Shaping a nanobody to fit a DUF2993 protein

A tryptophan on a helix stands out in this site on a DUF2993 domain-containing protein from Sphingomonas. Near it lie a strand close to the start of the chain and a loop of alternating glutamates and leucines. The binder was a nanobody, changed one or two residues at a time. All structures and binding effects here were computed rather than measured, and they may be mistaken.

Target sequence: MEGCVLRIVEASWVPWASVTFSGARHRLTLELDESIVAKAWLVALPELELPISGHLVADLQVTMVETADGVVCAGIEALTVEEC

Starting nanobody: QVQLVESGGGLVQAGDSLRLSCAASGLTDSILLMGWFRQAPGREREFVASISWSGGTTYGTDSVKGRFAISRDNAKNTMYLQMNSLKPEDTAVYYCAALVRLTSSTYYTYWGQGTQVTVSS

Backbone model:
């Protein structure tokens, strides 16, 4: 059986800070080569614990999903908080 | 690389239960998600359930939610699908899949070879 590739094709982040906490707001664009599995993985993403050393993911949302010619493109926003 | 081996399929009667297993080997520390998919003859492969490293679960449809339960034994790198109250429409080849991080920006889905589940009426 042929596997499928998921790529981060675009990533940016903007720092945020308050008096007590700091972190970042991340925007990612994902490309998945196979639509059959893409929906399953995208639905499961909010349940992931991201292994970012020193950071917590406070919020993670899929902001858009488009499919063309068997390729799925998805937008992700994540808010992270630095651990003290 | 990750290899996935399914087991536990077979022929059963409607109303019976089966427990599927998927053993993962290789670079298992890079696995983010594992899941079960199924494909009945003449139909597209469909998502059944997934589980994250932390135990967060997702189910594909309401018809399997409540009858099927996904679980994971991290010490054994093995995922299970407990299928209860089986119906003839559950007849399919069941595939294990794993989403694996290859690089900082590239992930790959590995598939098992599948295990046949047949539910007779």
């Amino acid at each position: 059986m042929e596997g499928c590739v998921l790529r981060i094709v675009e990533a940016s982040w903007v720092p945020w800070a308050s008096v007590t906490f700091s972190g970042a707001r991340h925007r990612l664009t994902l490309e998945l080569d196979e639509s059959i599995v893409a929906k399953a993985w995208l639905v499961a993403l909010p349940e992931l614990e991201l292994p970012i050393s020193g950071h917590l993911v406070a919020d993670l949302q899929v902001t858009m999903v488009e499919t063309a010619d068997g390729v799925v493109c998805a937008g992700i926003e994540a808010l992270t908080v630095e651990e003290c | 690389q990750v290899q996935l081996v399914e087991s536990g399929g077979g022929l059963v009667q409607a109303g019976d239960s089966l427990r599927l297993s998927c053993a993962a080997s290789g670079l298992t520390d890079s696995i983010l998600l594992m899941g079960w998919f199924r494909q009945a003859p003449g139909r597209e492969r469909e998502f059944v359930a997934s589980i994250s490293w932390s135990g967060g679960t997702t189910y594909g449809t309401d018809s399997v939610k409540g009858r099927f339960a996904i679980s994971r034994d991290n010490a054994k790198n093995t995922m299970y699908l407990q299928m209860n109250s089986l119906k003839p429409e559950d007849t399919a080849v069941y595939y294990c899949a794993a989403l694996v991080r290859l690089t900082s920006s590239t992930y790959y889905t590995y598939w098992g070879q599948g295990t046949q589940v047949t539910v007779s009426s």

Residues are numbered sequentially along each chain, without an antibody numbering scheme. In the starting model, the binder's CDR3 loop ran alongside the target strand, pairing backbones with its Cys4, Leu6 and Ile8. The binder's Leu33, Phe37, Ala97, Leu99 and Thr109 surrounded the target's Trp41, while CDR1 and CDR2 reached the target loop from Glu47 to Glu49.

1. The T109Y mutant was predicted to bind far less avidly than the starting design. The binder's Thr109, in CDR3, had paired with the backbone of the target's Cys4 and both touched and hydrogen-bonded to its Trp41. With tyrosine, the complex could not be modelled reliably. A large ring probably did not fit where a short hydroxyl-bearing side chain had sat, and the change was dropped.

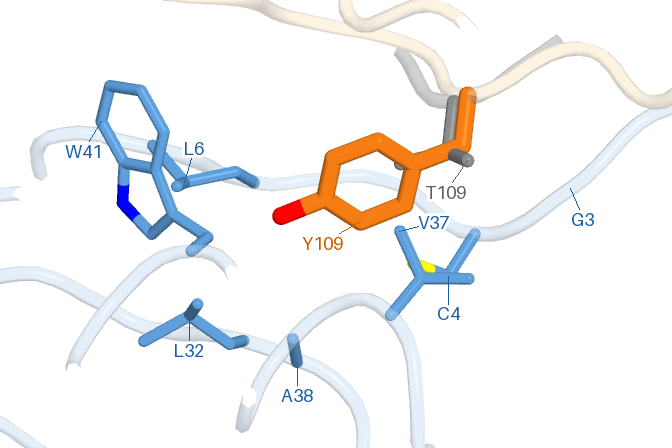
T109Y, with the old side chain in gray, the new one in orange and target residues, including Cys4, Val37 and Trp41, in blue. Here and below, any dashes link polar atoms that lie close in one sampled model; some don't hold up in repeat predictions, and the text doesn't count them.

2. With S52G in place, predicted binding rose. Ser52, in the binder's CDR2, had hydrogen-bonded to the backbone of the target's Glu47, whereas glycine only grazed the target's Leu48. The contacts alone did not explain the gain, though removing the side chain may have let the loops settle together more comfortably. This became the best design so far.

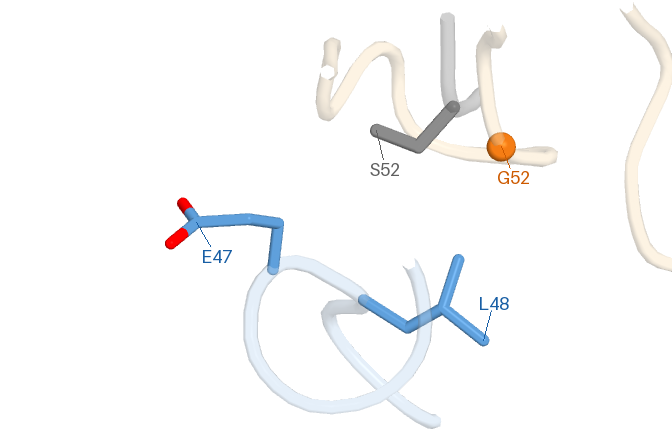
S52G beside the target's Glu47 and Leu48.

3. Adding S50Y to the binder was expected to make binding much weaker. Ser50, in CDR2, had lightly brushed the target's Trp41 and Ala44, and the tyrosine version gave no trustworthy arrangement. Whatever room lay against the helix was probably too small for an aromatic ring, so serine stayed.

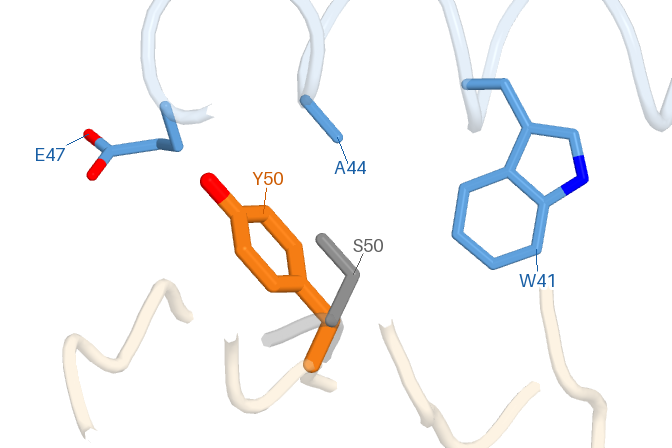
S50Y with the target's Trp41, Ala44 and Glu47.

4. The bottom line on L99Y with S104D was far poorer predicted binding. In the binder's CDR3, Leu99 had rested against the target's Trp41, and Ser104 had only skimmed its Ile8. The new complex was too uncertain to interpret. Tyrosine may have crowded the tryptophan, or aspartate may have put a charge too near a greasy surface. The effects could not be separated, and both changes were discarded.

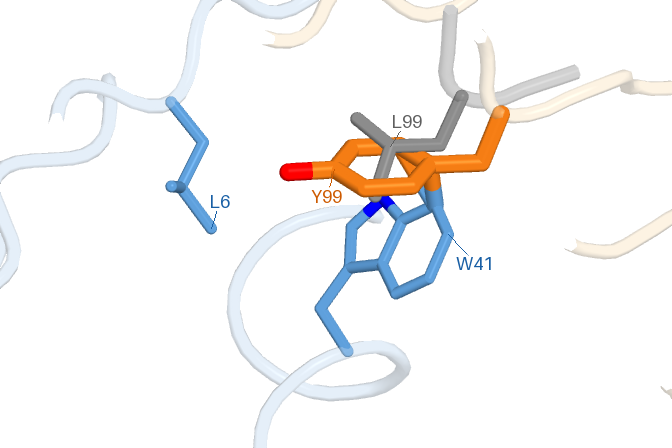
L99Y near the target's Leu6 and Trp41.

5. When the binder took on Y59F and S105W, its predicted affinity held about steady. Position 59, in CDR2, made no lasting target contact with either ring. In CDR3, Trp105 kept serine's backbone hydrogen bond to the target's Ile8 and added side-chain contact with its Ile8 and Ala11. The binder's Leu32 also reached the target's Leu50. The extra nonpolar contact brought no clear benefit in this pairing, which was not kept.

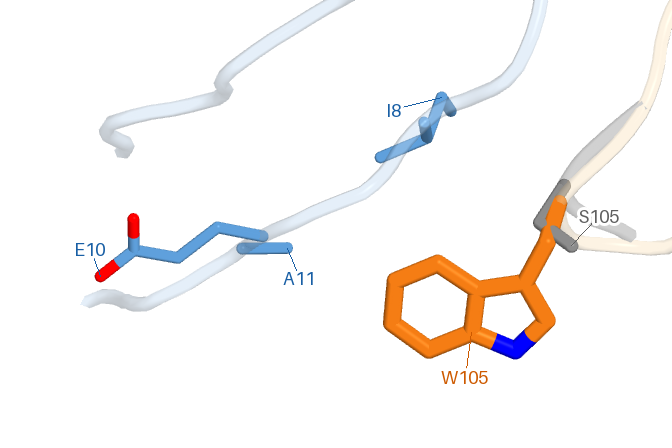
S105W alongside the target's Ile8, Glu10 and Ala11.

6. Following S54R, the complex showed essentially unchanged predicted binding. The binder's Ser54, in CDR2, had hydrogen-bonded to the backbone of the target's Glu49. Arginine instead lay against that glutamate and formed a salt bridge with it. Charge pairs exposed to water often yield little net energy, so this may have been an even trade. The S52G design remained the best so far.

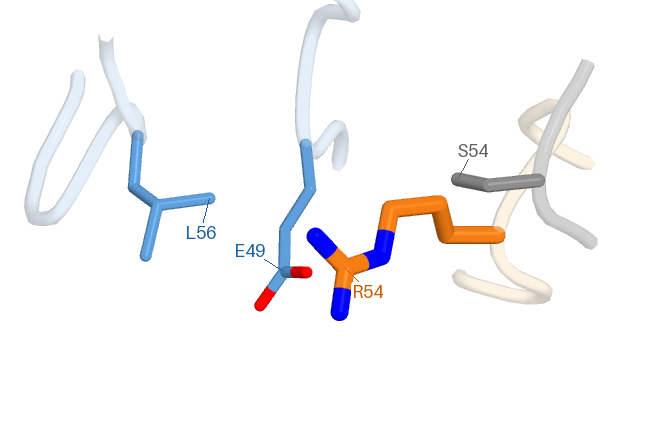
S54R with the target's Glu49 and Leu56.

7. The Y59F mutant was predicted to bind about as well as the best design so far. Neither tyrosine nor phenylalanine at this CDR2 position held a steady contact with the target, so the hydroxyl apparently had little to contribute. Elsewhere, the binder's Tyr95 lost touch with the target's Met1. The change was set aside.

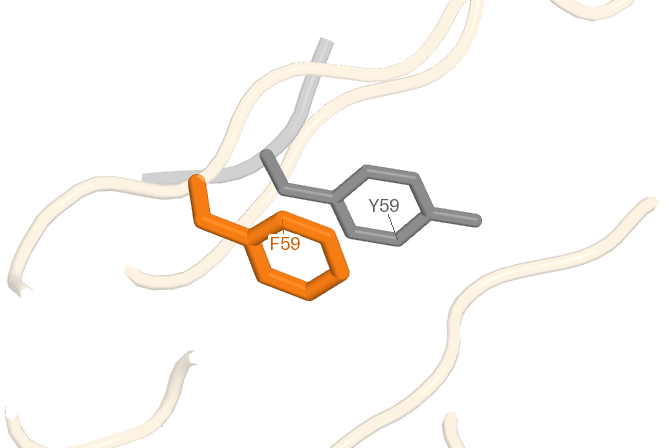
Y59F, with no target residue close enough to be drawn.

8. With S105R and T109V in place, predicted binding fell sharply. The binder's Ser105 and Thr109 had paired with the target backbone at Ile8 and Cys4, and no dependable model emerged after the swap. Valine matches threonine's shape but lacks the hydroxyl for a hydrogen bond to the target's Trp41. That loss was a plausible cause, although arginine beside the nonpolar Ile8 could also have hurt. Neither change was kept.

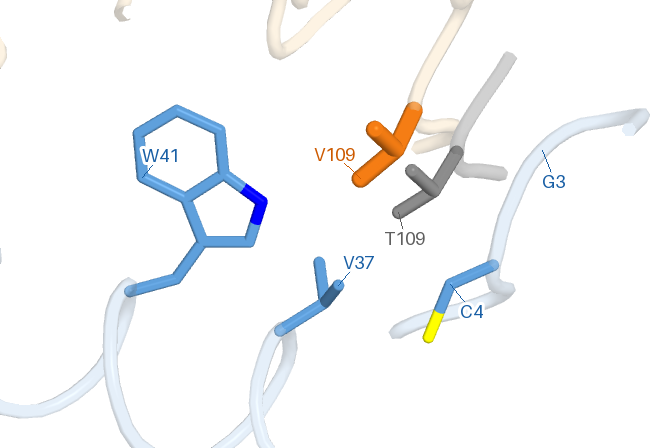
T109V among the target's Gly3, Cys4, Val37 and Trp41.

9. Adding Y107W was expected to make little difference to binding. Like tyrosine, tryptophan at this CDR3 position paired with the backbone of the target's Leu6 and leaned on its Leu6 and Ile8. The larger ring also reached the target's Leu30, Leu48 and Leu50, while the binder's Tyr108 lost contact with the target's Cys4. This hydrophobic patch seemed to accept either ring, and tyrosine stayed.

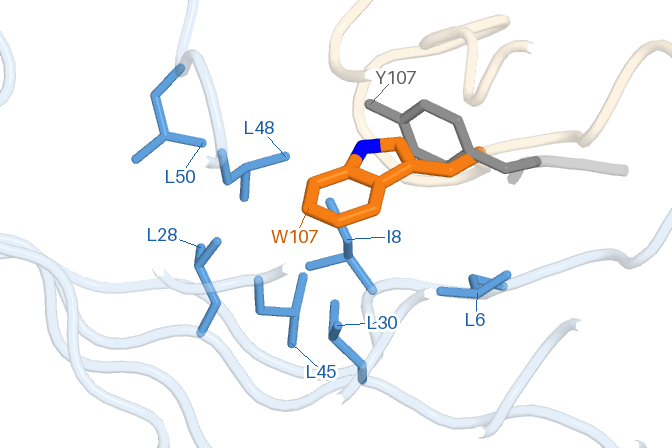
Y107W with the target's Leu6, Ile8, Leu30, Leu48 and Leu50.

10. For L32N with S54R, the bottom line was improved predicted binding. In CDR1, Asn32 kept leucine's contact with the target's Leu48 and added contact with its Glu49, including a hydrogen bond to that residue's backbone. Arg54 gave up serine's bond to Glu49 and used its own backbone to bond to the target's Glu47. The binder's Trp53 and Tyr107 also gained hydrogen bonds to this loop's backbone, while its Tyr108 slipped off the target's Cys4. Since S54R alone had been neutral, asparagine's polar amide was a likely contributor, but it was never tested alone. Both changes were carried forward.

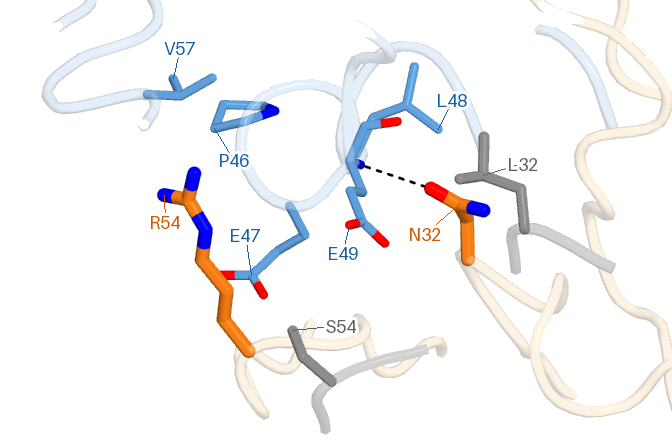
L32N and S54R beside the target loop from Pro46 to Glu49.

11. The binder was next modified by S50T, and its predicted affinity stayed about the same. Where serine had grazed the helix, threonine, larger by a methyl group, sat against the target's Ala40 and Trp41. The binder's Phe47 also gained contact with the target's Ile36, as did its Leu99 with the target's Leu6. A small addition seemed to fit where tyrosine had not, but it was not adopted here.

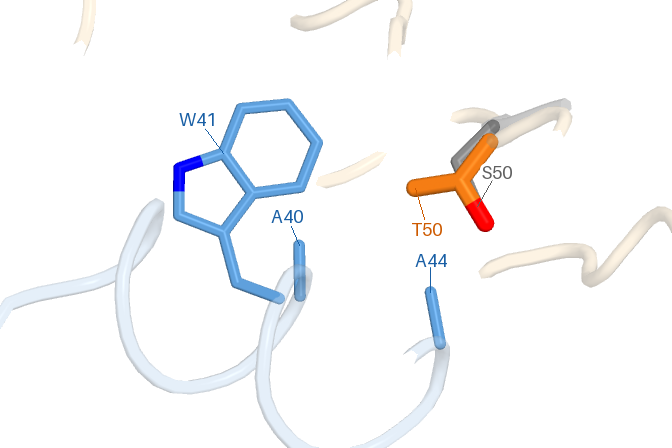
S50T facing the target's Ala40, Trp41 and Ala44.

12. Following L33A and T109F, the complex showed severely impaired predicted binding. The binder's Leu33, in CDR1, had covered the target's Trp41, Ala44 and Glu47, while Thr109 had hydrogen-bonded to its Cys4 and Trp41. The mutant could not be placed on the target with any certainty. Alanine may have left a gap on one side of the tryptophan while phenylalanine crowded another and removed a hydroxyl. Either could have been enough, and both were dropped.

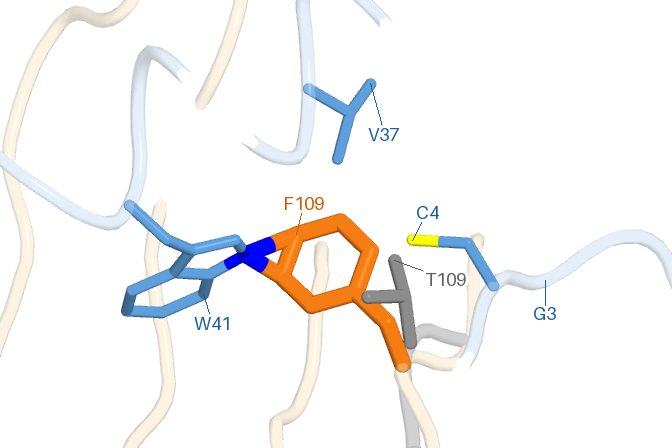
T109F with the target's Gly3, Cys4, Val37 and Trp41.

13. The S104R mutant was expected to bind much as the best design so far did. Serine and arginine alike made only glancing contact with the target's Ile8 and Pro51, and the binder's Trp53 lost its hydrogen bond to the backbone of the target's Glu47. The new charge found no partner at this edge of CDR3, and serine was retained.

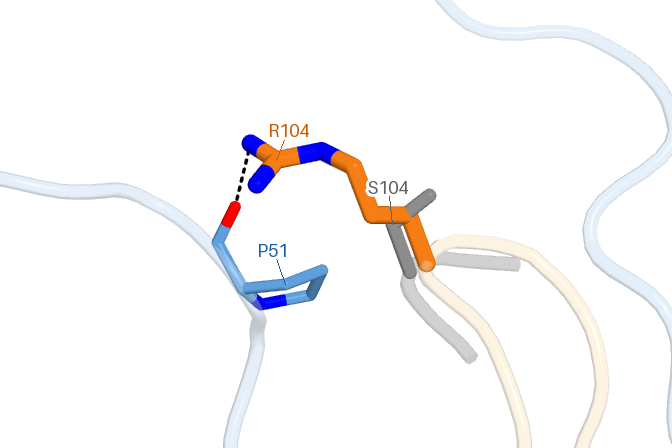
S104R near the target's Pro51.

14. With S105W alone in place, predicted binding rose. The binder kept its backbone hydrogen bond to the target's Ile8, and the indole ring now lay against that isoleucine, plausibly shielding nonpolar surface that serine had left open. The same change had made no clear difference in design 5, alongside Y59F and before L32N and S54R, so its value seemed to depend on context. This became the best design so far.

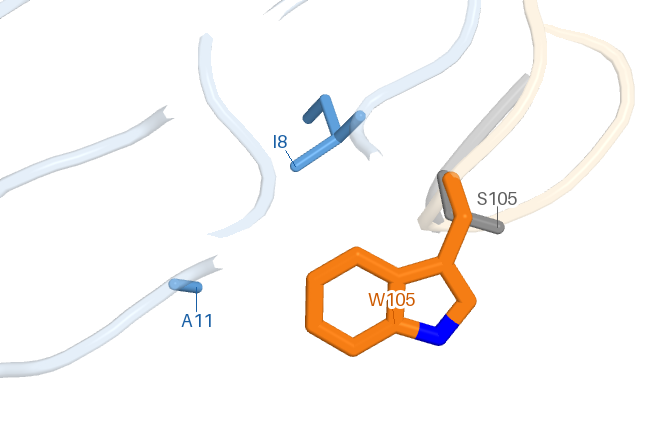
S105W next to the target's Ile8 and Ala11.

15. Adding S50T and G55K was predicted to make binding tighter. In CDR2, Thr50 turned a faint contact with the target's Trp41 into a firm one, and Lys55 lay along its Glu47, which glycine had hardly reached. The binder's Thr57 gained a hydrogen bond to Glu47 as its Gly56 lost one. The binder's Phe47 gained contact with the target's Ile36 and Val43, while its Trp53 left the target's Glu49. Lysine's positive charge may have suited this acidic loop, although no salt bridge appeared. S50T had been neutral in an earlier background and G55K was never tried alone, so the credit went to the pair, and both were kept.

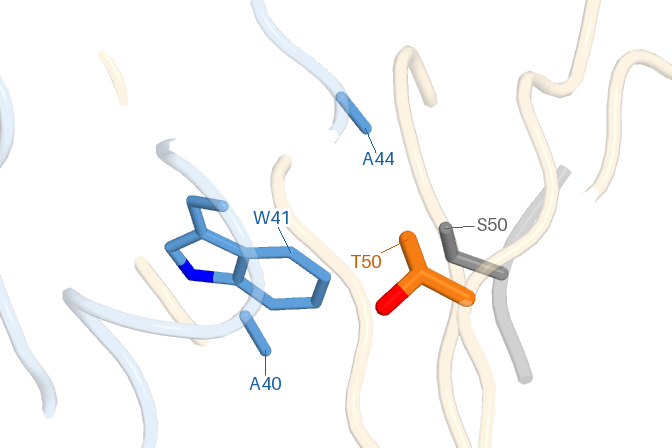
S50T beside the target's Ala40, Trp41 and Ala44.

16. The verdict on L102I was that predicted binding was unaffected. Neither leucine nor isoleucine at this CDR3 position engaged the target consistently, so moving the side chain's branch point probably mattered little. The binder's Tyr59 lost contact with the target's Glu47, and the change was not retained.

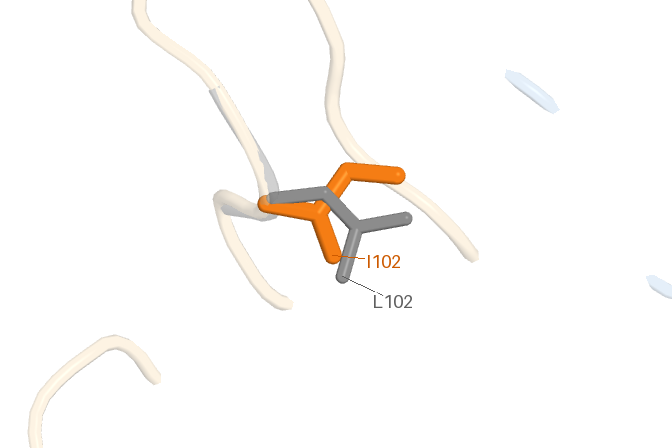
L102I, with no target residue near enough to appear.

17. S104R was introduced again, now into the updated binder, and predicted affinity held level. Arginine rested on the target's Pro51, which serine had only skimmed, and the binder's Arg45 picked up contact with the target's Ile36. A flexible side chain touching the rim of the site apparently added little, so serine stayed.

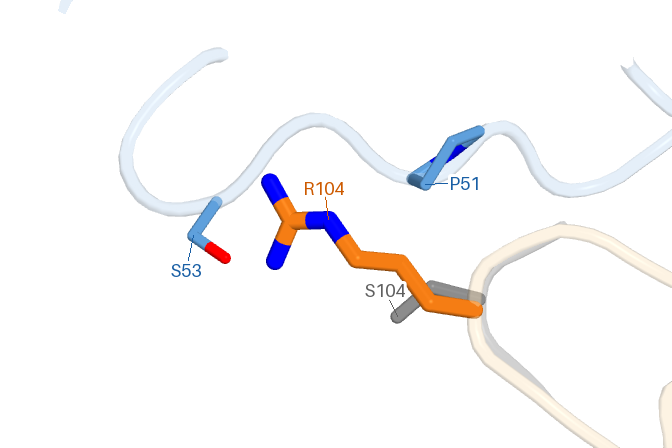
S104R with the target's Pro51 and Ser53.

18. Following Y59F and S104R together, the complex showed about the same predicted binding. The binder's Tyr59 by now lay against the target's Val43, Ala44 and Glu47, and phenylalanine preserved those contacts, suggesting that the hydroxyl was dispensable. Arg104 again met the target's Pro51. The binder's Arg54 gained contact with the target's Glu49, while its Phe47 lost the target's Val43. Neither change was kept.

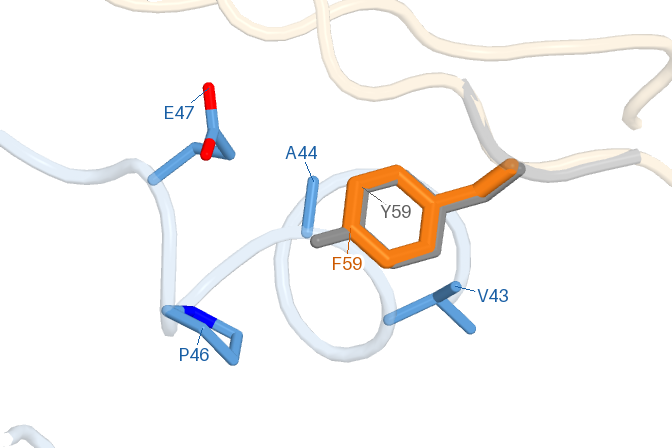
Y59F against the target's Val43, Ala44, Pro46 and Glu47.

The best design overall was number 15, carrying L32N, S50T, S52G, S54R, G55K and S105W. It was predicted to bind far better than the starting nanobody, with a confidently modelled interface.

Final nanobody: QVQLVESGGGLVQAGDSLRLSCAASGLTDSINLMGWFRQAPGREREFVATIGWRKGTTYGTDSVKGRFAISRDNAKNTMYLQMNSLKPEDTAVYYCAALVRLTSWTYYTYWGQGTQVTVSS

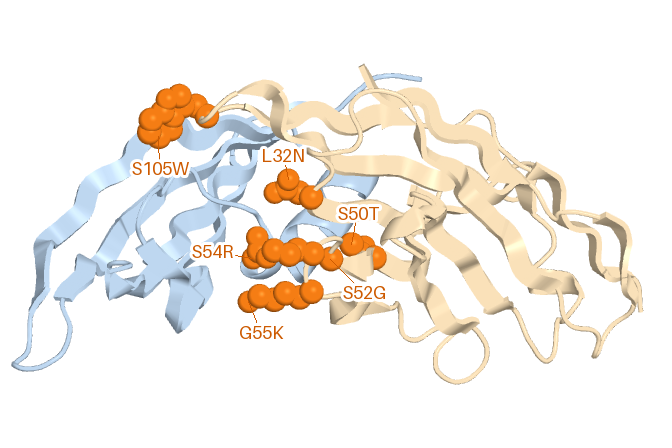
The whole final complex, with the target in pale blue, the binder in pale orange and side chains that differ from the start as orange spheres.

Around the target's Trp41, the predictions favored a close fit from modest side chains: the binder's Leu33, Ala97 and Leu99, serine or threonine at 50, and Thr109 with its hydroxyl. Tyrosine at 50 or 109 was heavily penalized, as was every paired change that replaced Leu33, Leu99 or Thr109. The binder's Phe37, Phe47, Tyr59 and Trp111 covered more of the helix with aromatic rings.

Along the target strand, the favored design kept backbone pairing from binder positions 105, 107 and 109 to the target's Ile8, Leu6 and Cys4. Large rings suited this region, with tyrosine or tryptophan at 107 and, in the later background, tryptophan at 105.

At the target loop from Glu47 to Glu49, the predictions favored glycine at binder position 52, Asn32 together with Arg54, and Lys55 as introduced with Thr50. The binder's Arg101 formed a salt bridge with the target's Glu49 in the final model, but adding one from position 54 had not helped by itself. Isoleucine at 102, arginine at 104 and phenylalanine at 59 offered little. Above all, the predictions favored avoiding extra bulk beside the target's Trp41 and leaving the binder's Thr109 in place.